# Antibody substitutions at an arginine-rich surface of a plasmid stabilization protein

The surface this antibody Fv covers on its target, a plasmid stabilization protein from Pseudomonadota, spans helices, strands and the loops between them. It is rich in arginines, with acidic and hydrophobic side chains scattered among them.

Target sequence: MSAVHWTDEALACLEELHAHIGSVDPAAAARMIERLLARTRQLPDHPLSGRTVPDYRRADLRELLERPYRIIYRVSPGQIEIITIKHYRQRLPHQPEALARSTDAN

Starting design: VH: EVQLVQSGAEVKKPGESLKISCKGSGYTFTDFYIGWVRQMPGKGLEWMGDINPQSGSIYYSEKFKVQVTISADKSISTAYLQWSSLKASDTAMYYCARFLIRSYDENDYWGQGTLVTVSS VL: DIVMTQTPLSLSVTPGQPASISCRSSQSSEGFLYDDELHWYLQKPGQSPQLLIYEVSERAEGVPDRFSGSGSGTDFTLKISRVEAEDVGVYYCMQEYFVYFTFGQGTKVEIK

Predicted starting complex, target first:
Amino acid sequence: MSAVHWTDEALACLEELHAHIGSVDPAAAARMIERLLARTRQLPDHPLSGRTVPDYRRADLRELLERPYRIIYRVSPGQIEIITIKHYRQRLPHQPEALARSTDAN
Amino acid sequence: EVQLVQSGAEVKKPGESLKISCKGSGYTFTDFYIGWVRQMPGKGLEWMGDINPQSGSIYYSEKFKVQVTISADKSISTAYLQWSSLKASDTAMYYCARFLIRSYDENDYWGQGTLVTVSS
Amino acid sequence: DIVMTQTPLSLSVTPGQPASISCRSSQSSEGFLYDDELHWYLQKPGQSPQLLIYEVSERAEGVPDRFSGSGSGTDFTLKISRVEAEDVGVYYCMQEYFVYFTFGQGTKVEIK
Repeated sequence: MSAVHWTDEALACLEELHAHIGSVDPAAAARMIERLLARTRQLPDHPLSGRTVPDYRRADLRELLERPYRIIYRVSPGQIEIITIKHYRQRLPHQPEALARSTDAN
Repeated sequence: EVQLVQSGAEVKKPGESLKISCKGSGYTFTDFYIGWVRQMPGKGLEWMGDINPQSGSIYYSEKFKVQVTISADKSISTAYLQWSSLKASDTAMYYCARFLIRSYDENDYWGQGTLVTVSS
Repeated sequence: DIVMTQTPLSLSVTPGQPASISCRSSQSSEGFLYDDELHWYLQKPGQSPQLLIYEVSERAEGVPDRFSGSGSGTDFTLKISRVEAEDVGVYYCMQEYFVYFTFGQGTKVEIK
């Protein structure tokens, strides 16, 4: 069973989604956050269940689809890191290292 | 080659149940959402909802969420649209579609349509 | 509820001439993770719909470059630089907003 860790970027994405959707429909915001969190519950037991991210050629970079979002995560031995949440229509950064932007990394 | 093949035309009476199907082939069925779109005779397109066959996650249009049930059987790569009690106003063409996802696709894929006629 | 309004609803075009179809949404799709989610479809007579333009201006695979899309916010335009006989059909804009897809009422394009 792999441990799941959320980056500061991934948590900020959840907060921003909640605020943005919630400005129009607070109940829809709560439901979307719950769906995104629930979607990741399979990962501790099934870390490779997400498909590899087609934008990169990295077996350790995977995603779960919960329309309209992509939940992008990294797999390493015994560990899962939720890197970011992106919209299906967003262009991903060219380099995967840009996926996890810390808001307090000076 | 990606294909979505729908079940054949249906002629039904009001109050009857109906389940129509959309079978996907040429791709990994559980990797993509399948949506349903209604087109009433002489009218435009209306999105009804979609399903993720891997997770079972379903989104419904508010207009349709109490009128139809969307489901999938991933073991046979098939999505379904189902009515418990048809109305004459359900007479329409029904399409299934696999909508484009950036990075995965450069186009949509649509079924050929299933004509449902409900009349007394 | 989102309302998508297309103008004109019908268009007769001389072959080789340009055509322009407008689409207006009652709800902007701008914001975090929701940038410009407007798409265009063509339904040729007797056929299933086909994607022409996604994300405002990106042509789907196999779509000729005489088709172009533009716009932002709530106002969007599809242009056909030179209408050909195979372009006949009904054109729909479609907005993606959160989990919802909303089609416009359609614009019928025919050759005169």

HC and LC mark the antibody's heavy and light chains, and numbering runs sequentially along each chain shown. All structures and outcomes here are computed predictions, with no affinity measurements behind them. Each design makes one substitution in the working design, the best variant up to that point, and is compared with it.

## 1. LC phenylalanine 101 to tyrosine

LC Phe101, in CDR-L3, rests against target Arg67. With tyrosine here, predicted binding is essentially unchanged, and the working design keeps phenylalanine.

The new ring meets Arg67 as the old one does, while LC Phe32 gains contact with target His20. The added hydroxyl appears to be tolerated without contributing much.

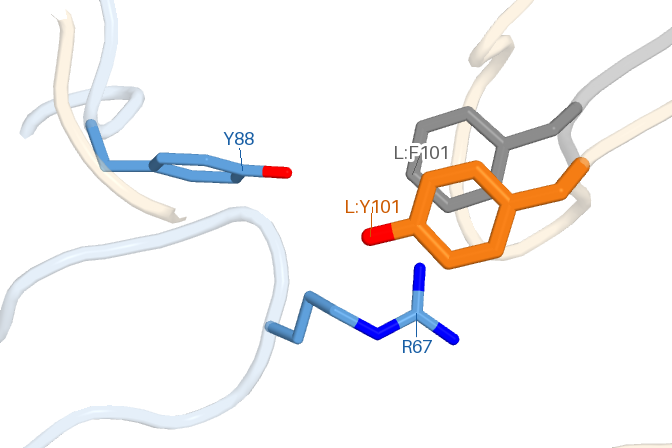
LC phenylalanine 101 to tyrosine beside target Arg67 and Tyr88, with the old side chain gray, the new one orange and target residues blue. These views use one predicted model apiece and draw its polar contacts as dashes; the description keeps to bonds found in a majority of the models.

## 2. LC glutamate 96 to tyrosine

LC Glu96, also in CDR-L3, forms a salt bridge with Arg89 in a target loop. Predicted affinity decreases sharply with tyrosine, so glutamate stays.

The variant cannot be placed reliably on the target, leaving its contacts unknown. A bulky neutral ring is probably a poor substitute for a carboxylate paired with arginine.

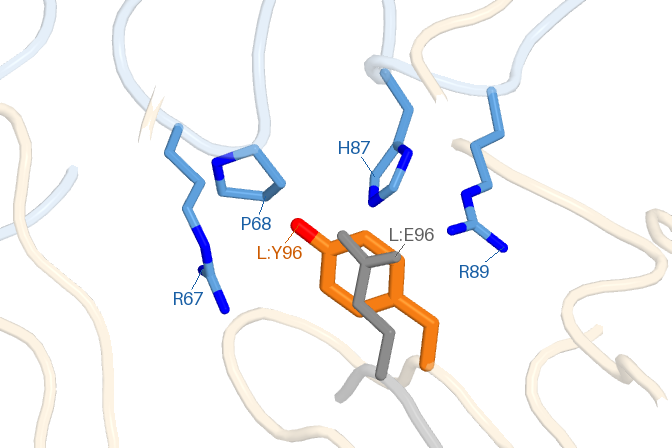
LC glutamate 96 to tyrosine, with target Arg67, Pro68, His87 and Arg89.

## 3. HC phenylalanine 29 to serine

HC Phe29 lies in CDR-H1 and has no persistent contact with the target. The predicted effect of serine is positive, and this variant becomes the working design.

Serine makes no lasting contact either, but nearby HC Asp31 changes partners. It stops packing against target Arg51, forms a salt bridge with Arg39, and both touches Leu65 and hydrogen bonds to its backbone. HC Asn52 loses its own bond to that backbone. Removing the large ring may let CDR-H1 settle differently, which would make the benefit indirect.

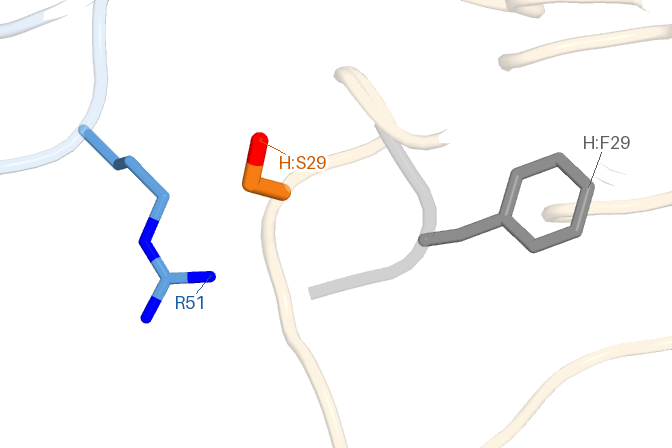
HC phenylalanine 29 to serine near target Arg51, with the previous binder overlaid on the new pose.

## 4. LC valine 99 to tyrosine

LC Val99, in CDR-L3, hydrogen bonds to target Arg67 through its backbone. Predicted binding is much weaker with tyrosine, and the substitution is dropped.

The backbone bond survives, the ring lies against Arg67, and HC Tyr33 gains contact with target Glu66. However, hydrogen bonds from HC Gln54 to target Gln42 and from LC Glu96 to target Tyr88 disappear, as does the contact of LC Phe32 with target Val24. Accommodating the ring seems to disturb the wider interface.

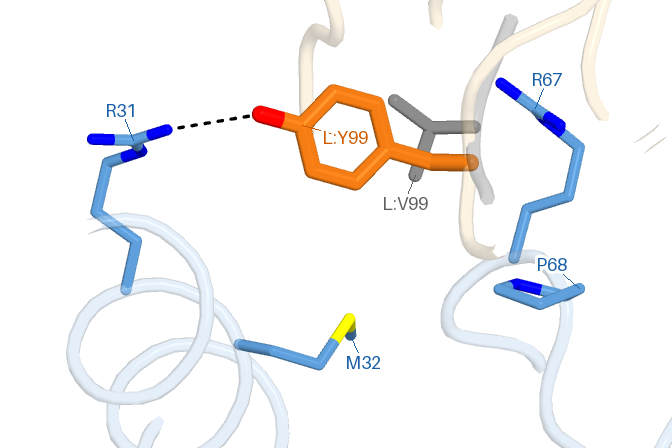
LC valine 99 to tyrosine among target Arg31, Met32, Arg67 and Pro68.

## 5. HC phenylalanine 32 to valine

HC Phe32, in CDR-H1, leans on Arg51 in a target loop. Predicted affinity increases with valine, which joins HC Ser29 in the working design.

The smaller side chain has no stable target contact, and nothing is gained elsewhere, so the contacts do not explain the improvement. Less bulk may simply suit this part of the loop.

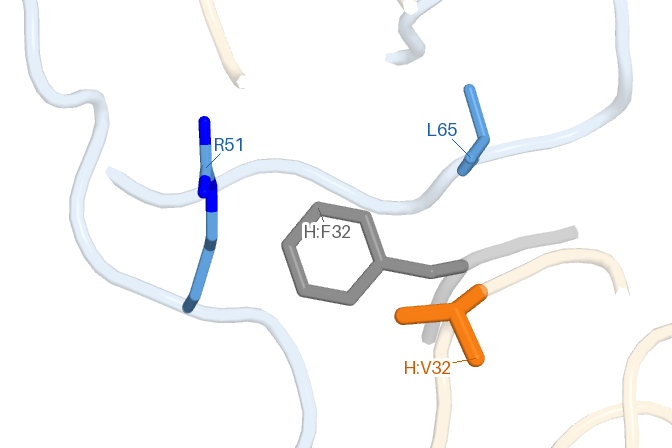
HC phenylalanine 32 to valine, with target Arg51 and Leu65.

## 6. LC valine 99 to aspartate

LC Val99, with its backbone bond to target Arg67, now gives way to a small acid. The predicted effect is strongly negative, so valine remains.

Aspartate keeps that bond and adds a salt bridge to target Arg31, while HC Tyr104 reaches target Leu65. Yet hydrogen bonds are lost between HC Gln54 and target Arg39, HC Arg102 and the target Arg89 backbone, and LC Glu96 and target Tyr88. Both tyrosine and aspartate thus gain locally and lose elsewhere, suggesting that compact, nonpolar valine helps CDR-L3 keep a suitable shape.

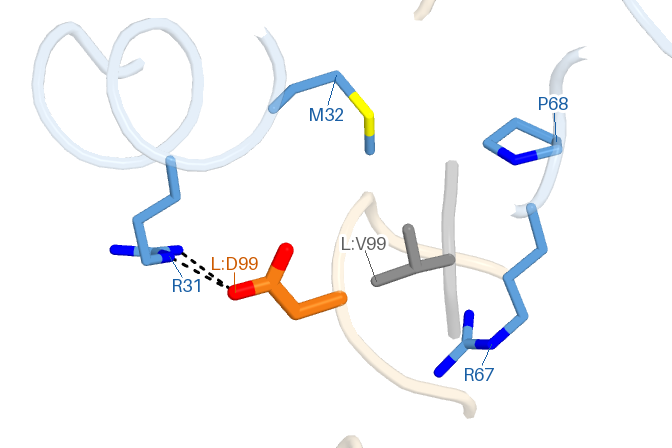
LC valine 99 to aspartate among target Arg31, Met32, Arg67 and Pro68.

## 7. HC isoleucine 58 to threonine

The backbone of HC Ile58, in CDR-H2, hydrogen bonds to Arg35 on a target helix. Threonine leaves predicted affinity about level and is not carried forward.

The same bond is present afterward. Because it uses the main chain, it probably depends little on whether the side chain is hydrophobic or polar.

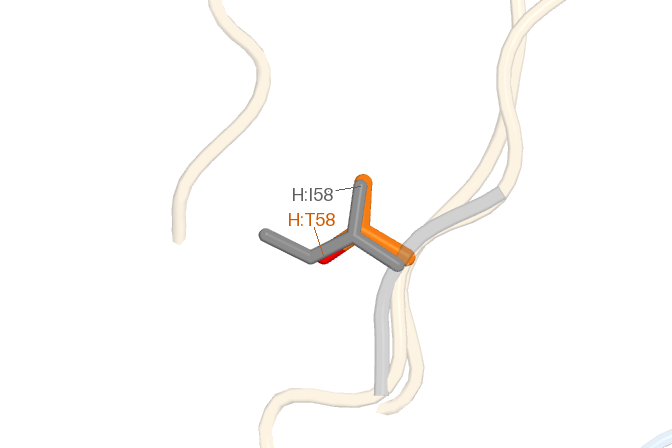
HC isoleucine 58 to threonine, with no target residue near enough to draw.

## 8. HC aspartate 31 to arginine

In the working design, HC Asp31 of CDR-H1 pairs with target Arg39, touches Leu65 and hydrogen bonds to the Leu65 backbone. Reversing its charge makes predicted binding far weaker, and aspartate is retained.

No dependable bound structure emerges. The likely problem is that arginine removes a salt bridge and brings a long, positive side chain toward an already positive patch.

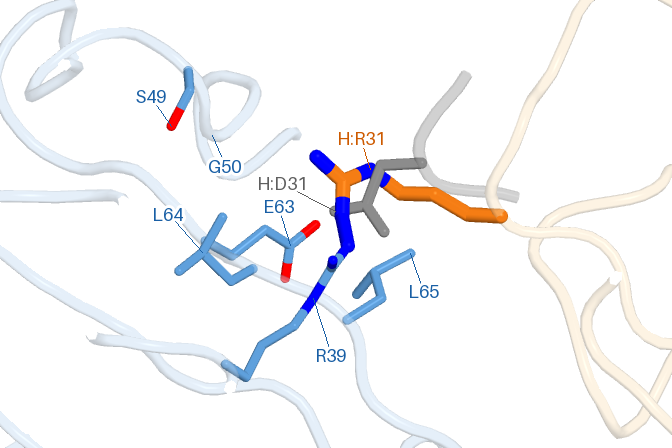
HC aspartate 31 to arginine, with target residues including Arg39, Glu63 and Leu65.

## 9. LC aspartate 36 to glutamate

LC Asp36 sits in CDR-L1 without a regular partner on the target. Lengthening it to glutamate has a neutral predicted effect, so the working design stands.

Glutamate finds no partner either, although HC Tyr104 gains contact with target Leu65. Keeping the same charge at an unengaged position plausibly changes little.

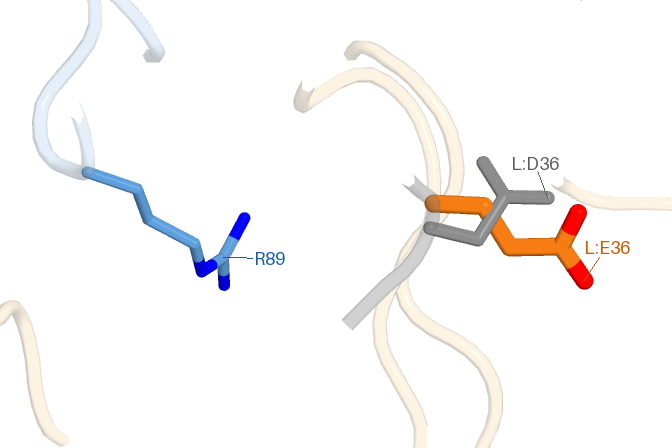
LC aspartate 36 to glutamate, shown with target Arg89.

## 10. HC serine 57 to lysine

HC Ser57, in CDR-H2, hydrogen bonds to both Arg35 and Glu66 of the target. Lysine brings a large decrease in predicted affinity and is set aside.

It forms a salt bridge with Glu66 but also puts positive charge near target Arg39, and the antibody shifts. New contacts appear, including a salt bridge from LC Glu58 to target Arg91. Meanwhile HC Asp31 and HC Tyr33 lose their bonds to the target backbone, and HC Gln54 loses its bond to Arg39. Repulsion and extra length probably outweigh the new pairings.

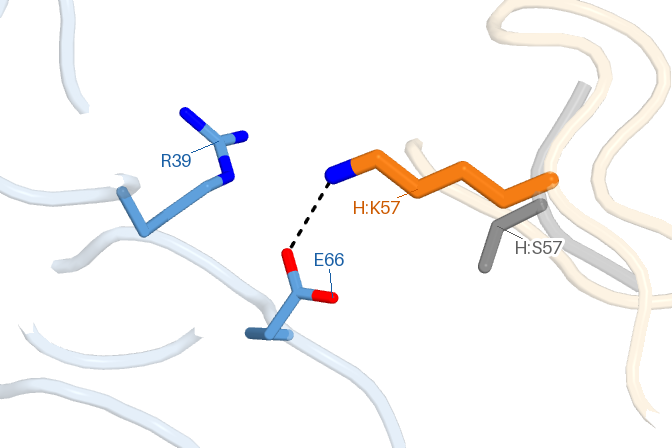
HC serine 57 to lysine near target Arg39 and Glu66, with the previous binder overlaid on the new pose.

## 11. HC isoleucine 58 to tyrosine

HC Ile58, whose backbone engages target Arg35, is next exchanged for an aromatic residue. Predicted binding is about as strong as before, and isoleucine stays.

The backbone bond again persists. Elsewhere, HC Ser29 touches target Arg51 and HC Ser103 bonds to target Asp55, while HC Tyr59 loses its bond to target Glu66. Together with threonine, this suggests a position tolerant of quite different side chains.

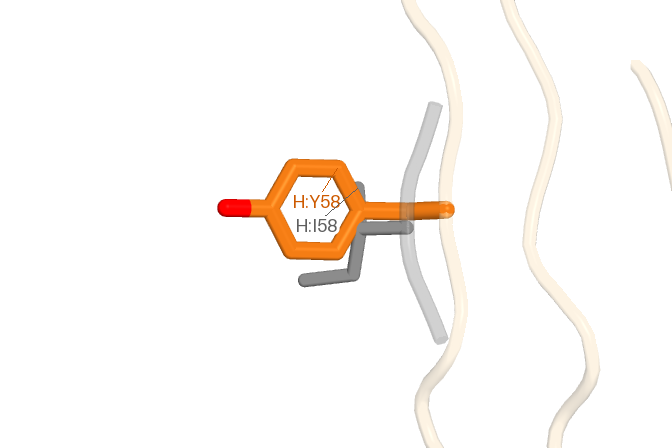
HC isoleucine 58 to tyrosine, with no target residue within drawing range.

## 12. HC isoleucine 101 to serine

HC Ile101, in CDR-H3, nestles against target Leu65 and Tyr88. Predicted affinity hardly moves with serine, and the working design is unchanged.

Serine only grazes Tyr88, and HC Tyr104 loses its hydrogen bond to target Glu63. The contacts do not explain why these losses cost so little.

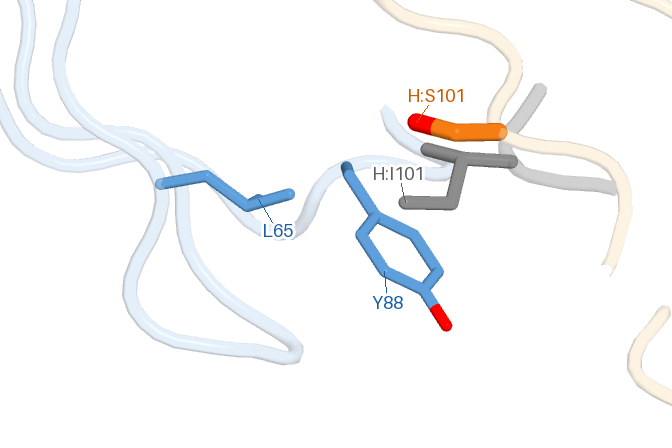
HC isoleucine 101 to serine beside target Leu65 and Tyr88.

## 13. HC glutamine 54 to histidine

HC Gln54, in CDR-H2, hydrogen bonds to the helical target residues Arg39 and Gln42. The predicted effect of histidine is negative, so glutamine is kept.

Histidine makes only glancing contact with those residues. Glutamine's flexible amide can donate and accept hydrogen bonds at once, and the more rigid ring probably cannot match its geometry here.

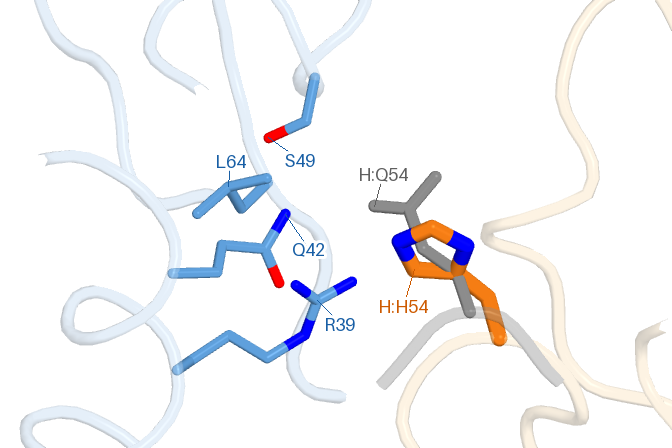
HC glutamine 54 to histidine, with target Arg39, Gln42, Ser49 and Leu64.

## 14. HC aspartate 50 to glycine

HC Asp50, in CDR-H2, forms a salt bridge with target Arg67. With glycine, predicted binding is much weaker, and aspartate remains in place.

The modelled complex is too uncertain to read contacts from. Glycine presumably deprives Arg67 of a countercharge among the antibody's aromatic rings, and may also loosen the local backbone.

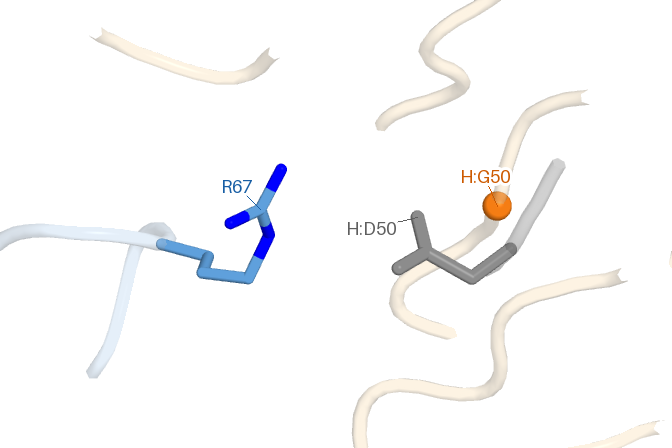
HC aspartate 50 to glycine beside target Arg67.

## 15. LC phenylalanine 98 to isoleucine

LC Phe98, in CDR-L3, covers Ile21 and Met32 on the target's helical surface. Predicted affinity decreases with isoleucine, so the ring is retained.

Isoleucine touches Ile21 but no longer reaches Met32. HC Gln54 also loses its bond to target Arg39, while HC Tyr104 gains contact with target Leu65. This patch appears to need the ring's breadth as well as its hydrophobicity.

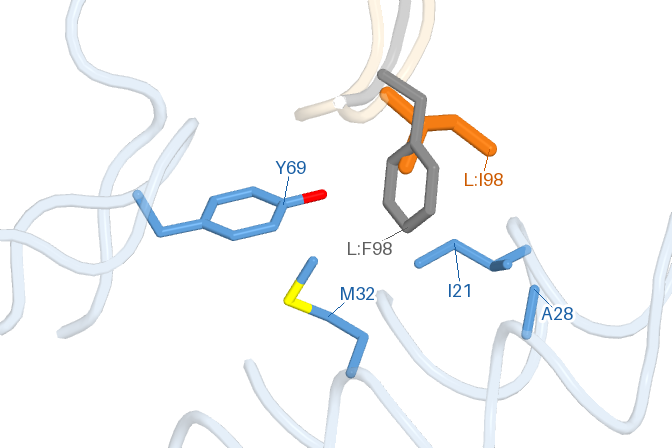
LC phenylalanine 98 to isoleucine among target Ile21, Ala28, Met32 and Tyr69.

## 16. HC arginine 102 to leucine

HC Arg102, in CDR-H3, lies along target Arg89 and hydrogen bonds to its backbone, close to the like charge of target Arg91. Leucine makes predicted binding weaker and is not adopted.

The new side chain contacts target Arg67 instead. HC Tyr33 loses its packing with target Leu65, as does HC Ile101 with target Tyr88. The arginine's interactions seem to be worth more than any relief from charge repulsion.

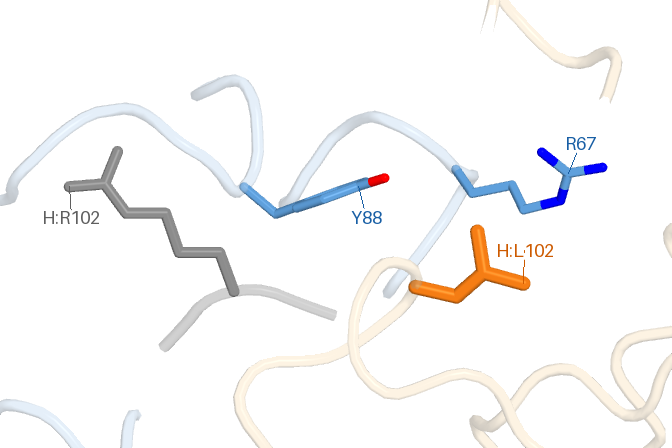
HC arginine 102 to leucine near target Arg67 and Tyr88, with the previous binder overlaid on the new pose.

## 17. LC tyrosine 34 to glycine

LC Tyr34, in CDR-L1, sits against target His87 and Gln90. Predicted binding is stronger with glycine, and the substitution enters the working design.

Glycine has no sustained target contact, and the gains appear on the other chain. The HC Asp31 backbone bonds to target Arg51, HC Ser103 bonds to target Asp55, and HC Tyr104 meets target Pro54. Removing the ring may allow the HC loops to seat more favorably.

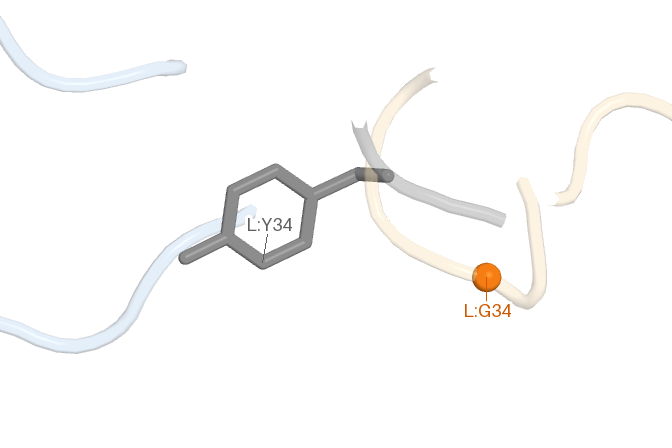
LC tyrosine 34 to glycine, with the previous binder overlaid on the new pose and no target residue near enough to draw.

## The final design and what the predictions favor

The best variant of the series is design 17, which combines HC phenylalanine 29 to serine, HC phenylalanine 32 to valine and LC tyrosine 34 to glycine. Its predicted binding is far stronger than that of the start, and its interface is modelled with confidence.

Final design: VH: EVQLVQSGAEVKKPGESLKISCKGSGYTSTDVYIGWVRQMPGKGLEWMGDINPQSGSIYYSEKFKVQVTISADKSISTAYLQWSSLKASDTAMYYCARFLIRSYDENDYWGQGTLVTVSS VL: DIVMTQTPLSLSVTPGQPASISCRSSQSSEGFLGDDELHWYLQKPGQSPQLLIYEVSERAEGVPDRFSGSGSGTDFTLKISRVEAEDVGVYYCMQEYFVYFTFGQGTKVEIK

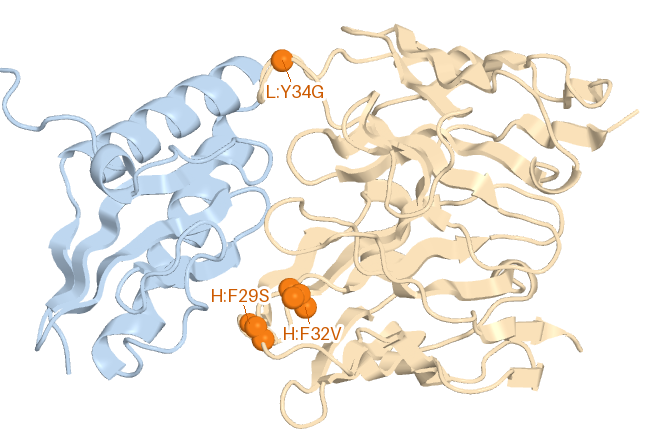
The whole final complex, with the target pale blue, the binder pale orange and side chains that differ from the start as orange spheres.

The predictions favor acidic partners for the target's arginines: HC Asp31 for Arg39, HC Asp50 for Arg67 and LC Glu96 for Arg89. Facing the target's helices, they favor a small hydrogen-bonding side chain at HC 57, a flexible amide at HC 54 and a broad aromatic ring at LC 98. Compact valine suits LC 99, and arginine suits HC 102 despite the nearby positive charge. HC 58, HC 101, LC 36 and LC 101 tolerate the substitutions tried.

At HC 29, HC 32 and LC 34, the smaller residues tried are preferred to aromatic rings, probably because they let other residues fit better. The changes to avoid, by these predictions, are removing the paired acids, placing positive charge near target Arg39, and gaining a local contact at the expense of hydrogen bonds across the rest of the interface.